# Side-chain choices in a minibinder against a MarR family regulator

The target is a MarR family transcriptional regulator with acetyltransferase activity, from Pseudomonadota.

Target sequence: MSPDPSLVEAIRTVSREMVRELGFMGGNFAGTDLSPSAVHALIEIERGGITARDLGARLHLEKSSVSRMLRKLVQSGDVGEAVSEHDARVKRLFLTPAGKKRVAGIHAFARAQVMEALGRLARGQDRIVLDGMRLYTAALKQR

Starting binder sequence: SGGDAAERAENTAQDIKKYEKLIALLKKLIENGTPIEQVNPEEQFALGDLRAEDEDDEMSEEVKALLREAKALLAEFMKQNQ

Co-folded model of the target and the binder:
């Protein structure tokens, strides 16, 4: 019934190592010098129909942090704001042409990173990785 | 007017709480000699955001001081783990 303690610790160790390999604390997250929150913000804005409030909720960020992050992304030319035709107090976020190009680069980098990692595996091990990640992710999402 | 002042006060309080929490975390990590690979993923995400954060003209002087302290501690922690 209870999980093996050594297996639990092994999974915890691998999880921390994976996050470190993704570069969350370094200056090269997703092939950019953007913060982890800024990268995720751009991806969320790409999906469309999102306001600053929605973004804060999805990223679990305080309003002040979202405001500063968005100001930087607008200033850099990656993000634009449009006033909603239905409510002038609501501003919808969108990617500029430059922002779309940056997000395409983020996706290309992430895709290449996955392809290179899976390419180092023996035949069939790529499916084992996917199955394992799916199972654990599903278990984490349950309540 | 009153709306803007209240919003600034709320934002300032949020920033103070955030940076005080990051400062406390970093002091503990440094004191304990915690290896980077033992920092949990949520903390790694938050420290990555801190690394990329810059002072903003709308920050109070108190918030700017806390941000500087947090970034100095982060630099110390990263140097300890190079």
């Amino acid at each position: 019934m209870s999980p093996d303690p050594s297996l639990v610790e092994a999974i915890r160790t691998v999880s921390r190592e994976m996050v470190r390999e993704l570069g969350f604390m370094g200056g090269n997250f997703a092939g950019t010098d953007l913060s982890p929150s800024a990268v995720h913000a751009l991806i969320e804005i790409e999906r469309g129909g999102i306001t600053a409030r929605d973004l804060g909720a999805r990223l679990h960020l305080e309003k002040s942090s979202v405001s500063r992050m968005l100001r930087k992304l607008v200033q850099s030319g990656d993000v634009g704001e449009a006033v909603s035709e239905h409510d002038a107090r609501v501003k919808r976020l969108f990617l500029t042409p430059a922002g779309k190009k940056r997000v395409a680069g983020i996706h290309a980098f992430a895709r290449a990173q996955v392809m290179e990692a899976l390419g180092r595996l023996a035949r069939g091990q790529d499916r084992i990785v996917l199955d394992g990640m799916r199972l654990y992710t599903a278990a984490l999402k349950q309540r | 007017s009153g709306g803007d002042a209240a919003e600034r006060a709320e934002n300032t309080a949020q920033d103070i709480k955030k940076y005080e929490k990051l400062i406390a975390l970093l002091k503990k990590l440094i004191e304990n000699g915690t290896p980077i690979e033992q920092v949990n993923p949520e903390e790694q995400f938050a420290l990555g955001d801190l690394r990329a954060e810059d002072e903003d003209d709308e920050m109070s002087e108190e918030v700017k001081a806390l941000l500087r302290e947090a970034k100095a501690l982060l630099a110390e922690f990263m140097k300890q783990n190079q």

Every structure and outcome here is a computational prediction, and none comes from an experiment.

## 1. D49K/R51L

In the binder's second helix, D49 hydrogen-bonds to the side chain and backbone of target S37, and R51 to the backbone of target G26. Imagine a variant differing from the start only by D49K/R51L. How would its affinity compare?

Result: Far lower predicted affinity. The start remains the current lead.

The variant cannot be placed reliably on the target, so its contacts are unknown. Lysine cannot accept hydrogen bonds as aspartate does, a plausible cause, though either replacement could contribute.

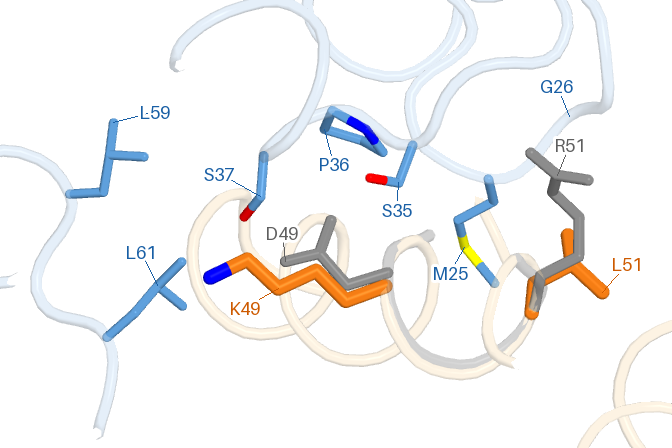
D49K/R51L is laid onto the starting pose near target M25, G26 and S37, with old side chains gray, new ones orange and target residues blue. Each close-up shows one of several predicted models, with close polar atoms joined by dashes; a bond that most other predictions lack is treated as absent in the text.

## 2. Y19R/F77Y

Binder Y19, in the first helix, grazes target R68, while binder F77, in the third, rests against target M25. What affinity change is expected for Y19R/F77Y?

Result: A predicted decrease, and both replacements are dropped.

Y77 still meets target M25, but R19 puts a positive charge near target R68. Repulsion may be responsible, although a similar close approach by binder K18 disappears and the new hydroxyl could also carry a cost.

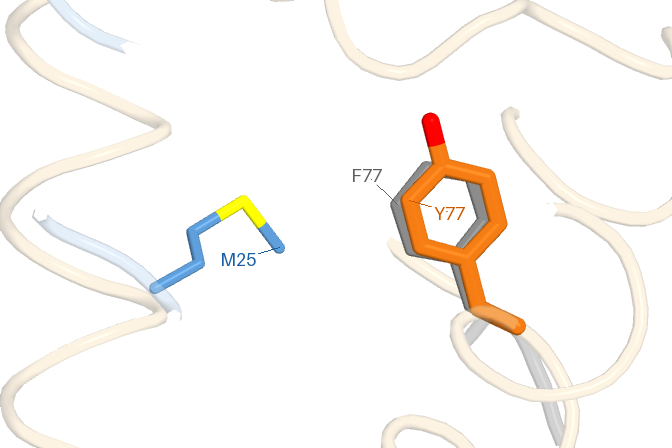
F77Y is shown beside target M25.

## 3. D15N

D15, in the binder's first helix, hydrogen-bonds to target S64 and forms a salt bridge with target R68. Is the D15N variant a stronger binder than the current lead, or a weaker one?

Result: A weaker one, by prediction, so D15 stays.

Asparagine hydrogen-bonds to both target residues but, being neutral, forms no salt bridge. Since the two side chains are similar in size, the negative charge is probably what matters.

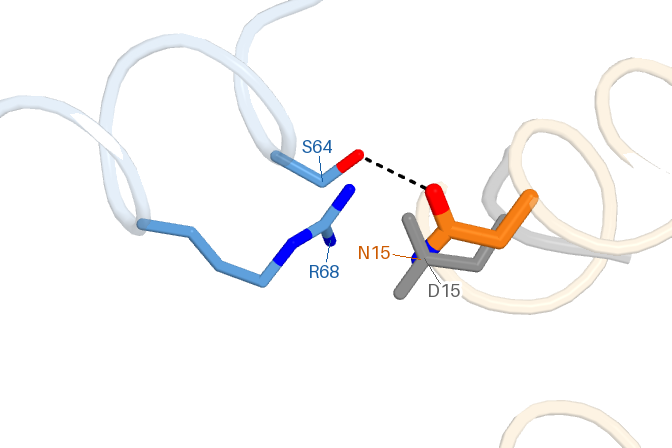
D15N is shown with target S64 and R68.

## 4. A52K

Binder A52 ends the second helix, touching target S35 and hydrogen-bonding through its own backbone to target K72. How would you characterise the effect of A52K?

Result: Favourable: predicted binding improves, and this variant becomes the current lead.

Lysine keeps both contacts and adds a hydrogen bond to the backbone of target G27. Its length apparently gives access to a polar partner beyond alanine's reach.

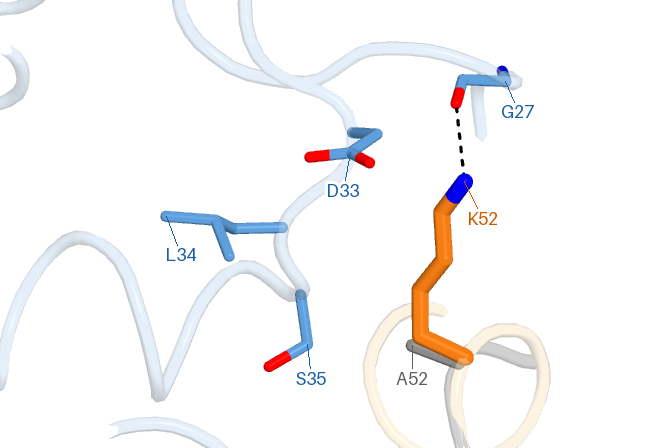
A52K is shown with target G27, D33, L34 and S35.

## 5. F45Y

F45, in the binder's second helix, nestles among target F24, P36, S37 and H40. Can F45Y be regarded as beneficial?

Result: Yes, and the predicted benefit is large. F45Y joins A52K in the current lead.

Tyrosine retains all those neighbours and adds a hydrogen bond to target H40. The likely lesson is that a hydroxyl pays off when it finds a partner without disturbing the ring's fit.

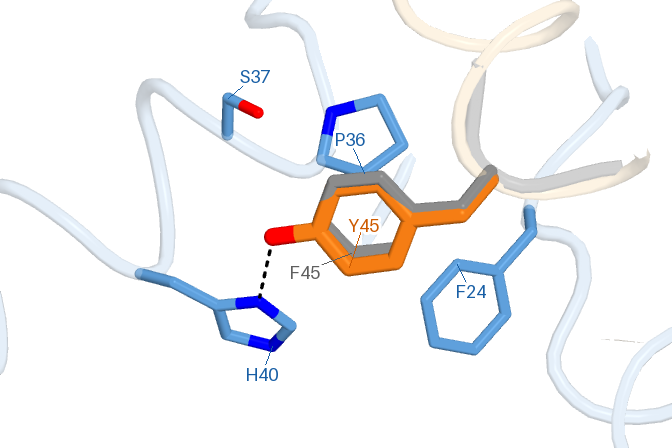
F45Y is shown among target F24, P36, S37 and H40.

## 6. P41D

Early in the binder's second helix, P41 lies against target S15, R16 and V19. Is P41D likely to make the binder stickier?

Result: No, it is predicted to be less sticky. P41 stays.

Aspartate hydrogen-bonds to target S15 and the backbone of target R16, yet binder I36 loses target R20 and binder F77 loses target M25. Proline's rigid, nonpolar ring may seat the helix in a way that new hydrogen bonds cannot make up for.

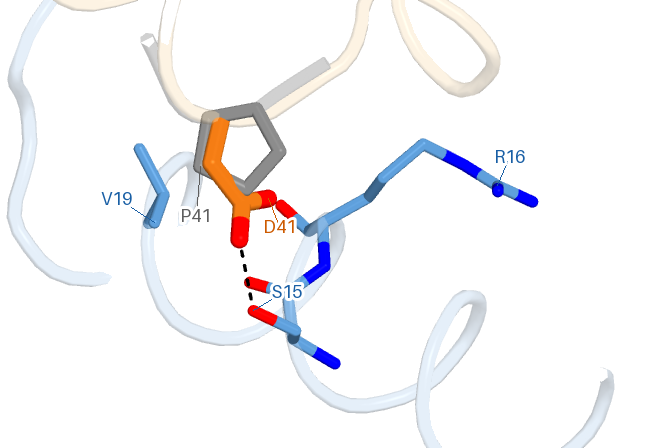
P41D is shown with target S15, R16 and V19.

## 7. D56W

In the loop after the binder's second helix, D56 touches target R68 and forms a salt bridge with target R71. If only D56W separates a variant from the current lead, how do their affinities compare?

Result: Predicted affinity is comparable, and the replacement is not kept.

Tryptophan spreads across target R68, R71, K72 and Q75, but the salt bridge goes, as does a contact between binder K52 and target D33. The gains and losses may simply cancel.

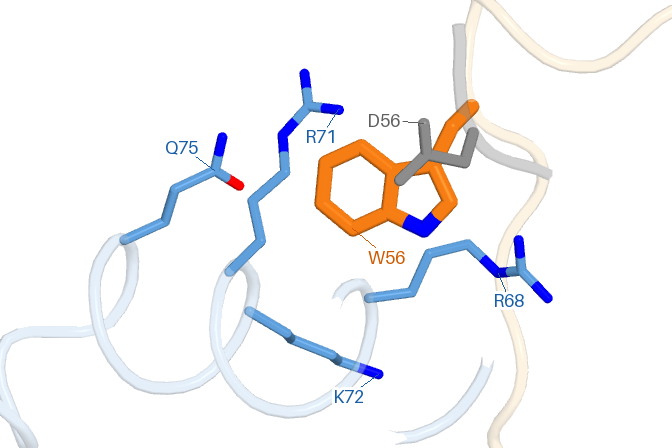
D56W is shown with target R68, R71, K72 and Q75.

## 8. D54Q

In the same binder loop, D54 forms a salt bridge with target K72. What change in affinity would you expect from D54Q?

Result: None to speak of in the prediction. The current lead keeps D54.

Glutamine only brushes target R68 and K72. The lost salt bridge seems to contribute little, perhaps because water competes well for charges on a loop.

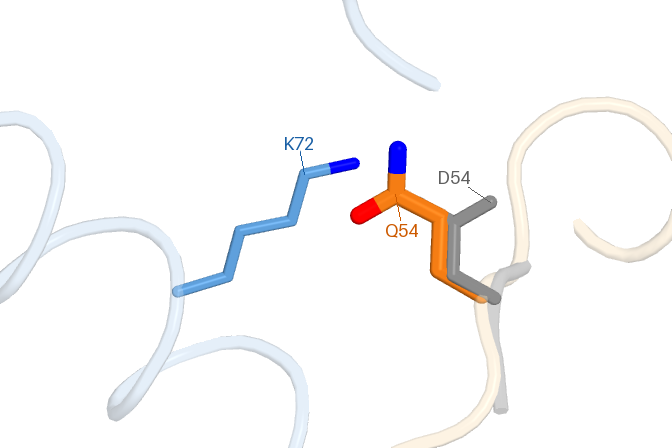
D54Q is shown beside target K72.

## 9. Q14E

Q14, in the binder's first helix, hydrogen-bonds to the side chain and backbone of target S64. Which better describes the Q14E variant, stronger or weaker?

Result: Neither; it is predicted to bind equivalently, and Q14 stays.

Glutamate keeps those bonds and adds one to the backbone of target K63, which also gains a salt bridge with binder E10. The contacts do not explain why these additions bring no benefit.

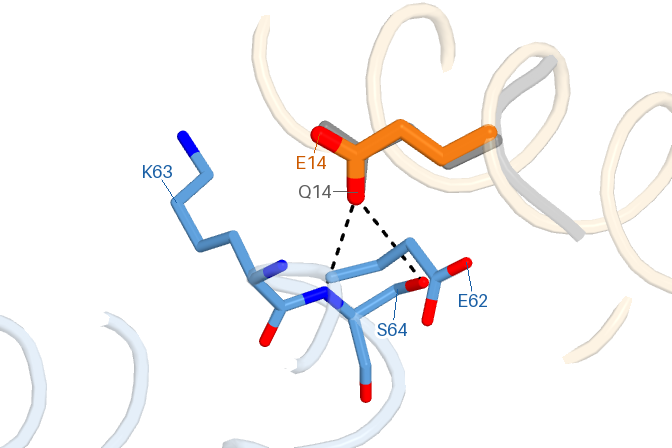
Q14E is shown with target E62, K63 and S64.

## 10. K18L/Y19F

In the binder's first helix, K18 hydrogen-bonds to target S65 and sits near the like charge of target R68. Binder Y19 now hydrogen-bonds to that arginine. What is the effect of K18L/Y19F on binding?

Result: Favourable: modelled binding improves. Both replacements enter the current lead.

L18 and F19 make only glancing contact with the target. Binder Q14, D15 and E58 settle against target S64, R68 and R71 respectively, while binder D56 loses its packing with R68. Relief of charge repulsion is a reasonable inference, but neither replacement can be credited alone.

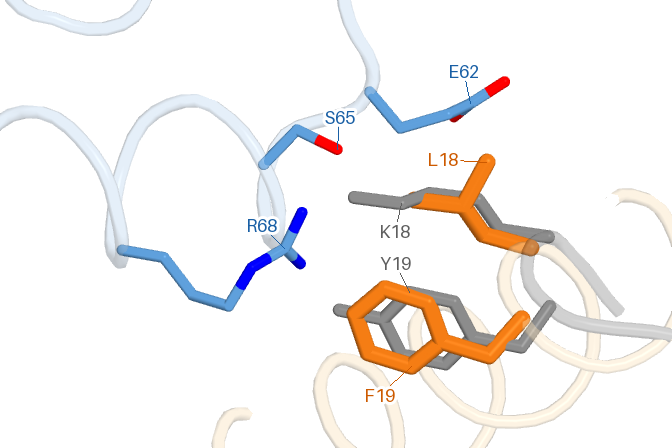
K18L/Y19F is shown with target E62, S65 and R68.

## 11. Q38V

Q38, in the loop before the binder's second helix, has only marginal contact with target R16. Does Q38V count as beneficial?

Result: No, it is predicted to be inconsequential and is not carried forward.

Valine's contact with that arginine is just as faint. The position probably lies too far toward the rim for this change to matter.

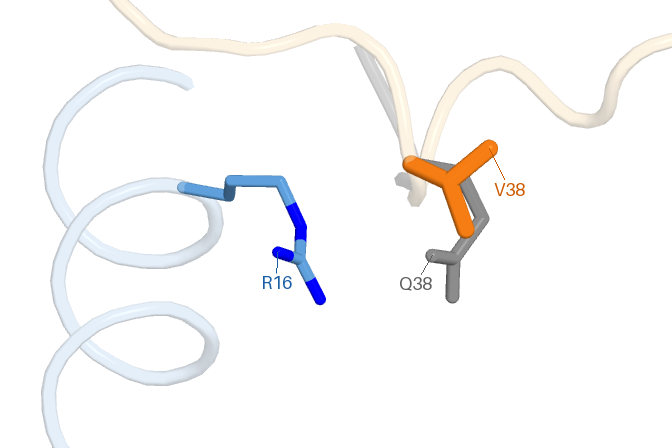
Q38V is shown beside target R16.

## 12. I36N/E37S

In that same binder loop, I36 now leans on target M25 and E37 on target R20. Would I36N/E37S make the binder stickier?

Result: No, predicted binding is about unchanged, and the current lead stands.

Both new side chains largely withdraw from the target, while binder M78 comes to rest against target M25. Either the old contacts are worth little or the new one compensates.

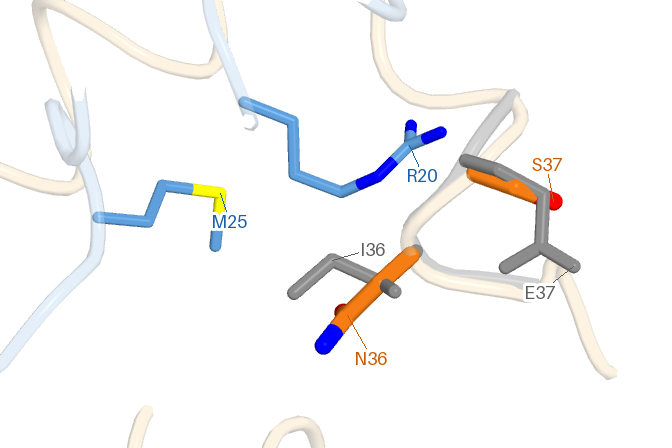
I36N/E37S is shown with target R20 and M25.

## 13. Q14I

Back in the first helix, binder Q14 both hydrogen-bonds to target S64 and lies against it. Picture the current lead with Q14I alone. How would its affinity compare?

Result: Lower computed affinity, so Q14 is retained.

Isoleucine touches target E62 and K63, but its side chain cannot hydrogen-bond. Binder E7 also loses its salt bridge to target K63, and binder D15 its packing against target R68. Since glutamate is tolerated here, the position appears to need a polar partner for target S64.

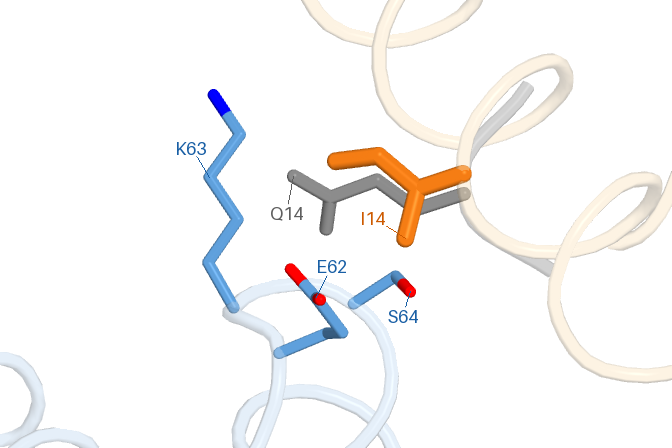
Q14I is shown with target E62, K63 and S64.

## 14. F19V/E37L

Binder F19, in the first helix, skims target R68, and binder loop residue E37 lies along target R20. What is the expected affinity change for F19V/E37L?

Result: A large predicted decrease. Neither replacement is kept.

V19 has no lasting target contact. L37 touches target E17 and R20 and hydrogen-bonds through its backbone to target R16. Binder Q44 loses its hold on target R20, and binder D15 its packing against target R68. Valine may support the first helix poorly, or leucine may shift the loop; this pair cannot distinguish the two.

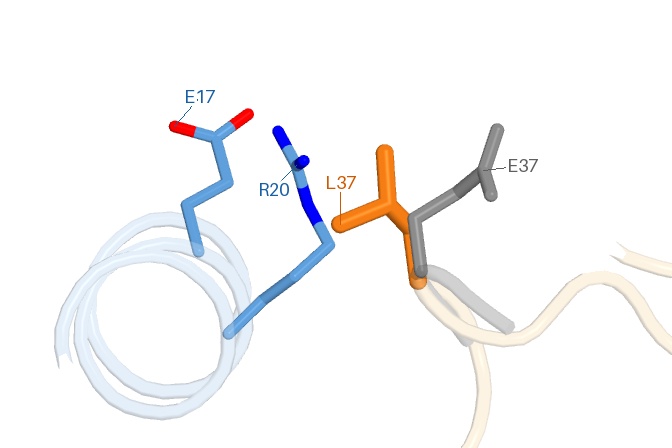
E37L is shown with target E17 and R20.

## 15. E37D

E37D shortens the binder loop side chain that lies along target R20, leaving its charge intact. Is this variant a stronger binder or a weaker one?

Result: Neither; modelled binding is equivalent, and E37 stays.

Aspartate still meets target R20, and its backbone hydrogen-bonds to target R16. Together with the serine variant, this suggests that glutamate's full length is unnecessary.

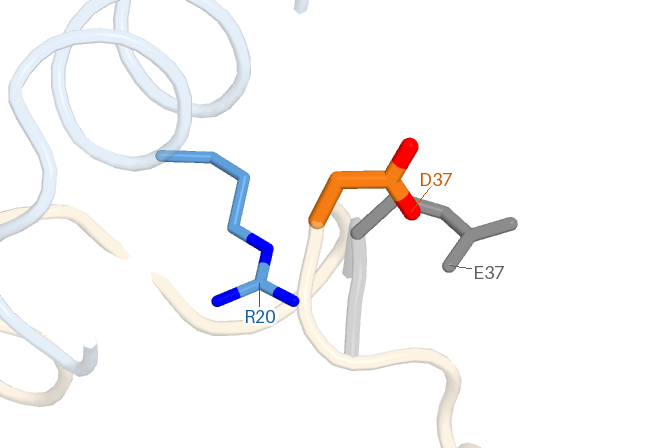
E37D is shown beside target R20.

## 16. R51L/E58F

R51, in the binder's second helix, now hydrogen-bonds to the backbone of target M25, and binder loop residue E58 rests on target R71. How would you describe the effect of R51L/E58F?

Result: Neutral: predicted binding is essentially unaltered, and the pair is not adopted.

L51 scarcely reaches target M25, G26 and G27, F58 still rests on target R71, and binder K52 gains packing against target G27. Tolerance of R51L here points toward D49K as the trouble in variant 1, although the backgrounds differ and neither is tested alone.

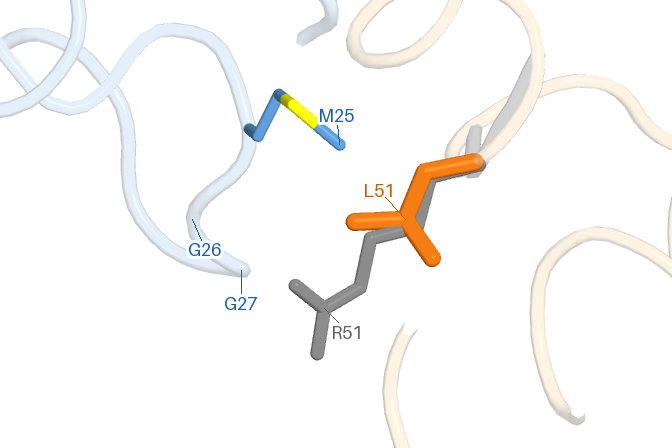
R51L is shown with target M25, G26 and G27.

## What the target wants from a binder

The best-ranked design is variant 10, which carries K18L/Y19F/F45Y/A52K. It is predicted to bind far better than the start, with a confidently modelled interface.

Final binder sequence: SGGDAAERAENTAQDIKLFEKLIALLKKLIENGTPIEQVNPEEQYALGDLRKEDEDDEMSEEVKALLREAKALLAEFMKQNQ

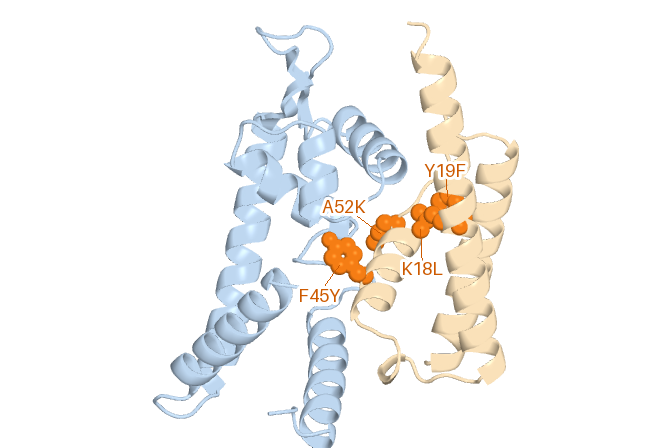
The final complex shows the target in pale blue and the binder in pale orange, with side chains that differ from the start as orange spheres.

The predictions favour an interface centred on the binder's second helix. Position 45 does best with tyrosine, which fits against target F24, P36 and S37 and hydrogen-bonds to target H40. Lysine at 52 reaches the backbone of target G27, and proline at 41 is preferred to aspartate. Binder D49, bonded to target S37, is probably worth preserving. Binder Q44 and L47 also meet the target around its M25, though neither is varied.

On the binder's first helix, the predictions favour a hydrogen-bonding side chain at 14 for target S64 and a negative charge at 15 for target R68. Leucine at 18 and phenylalanine at 19 are favoured as a pair, plausibly because they keep positive charge away from that arginine. The binder's loops are more forgiving, with replacements at 36, 38, 54, 56 and 58, and serine or aspartate at 37, appearing in variants of little predicted effect.

The computed rankings argue against neutralising binder D15 or putting a nonpolar side chain at 14, and against the pairs D49K/R51L, Y19R/F77Y and F19V/E37L. Extra contacts alone do not ensure better predicted binding: the single replacements that help add a hydrogen bond while preserving the contacts already there.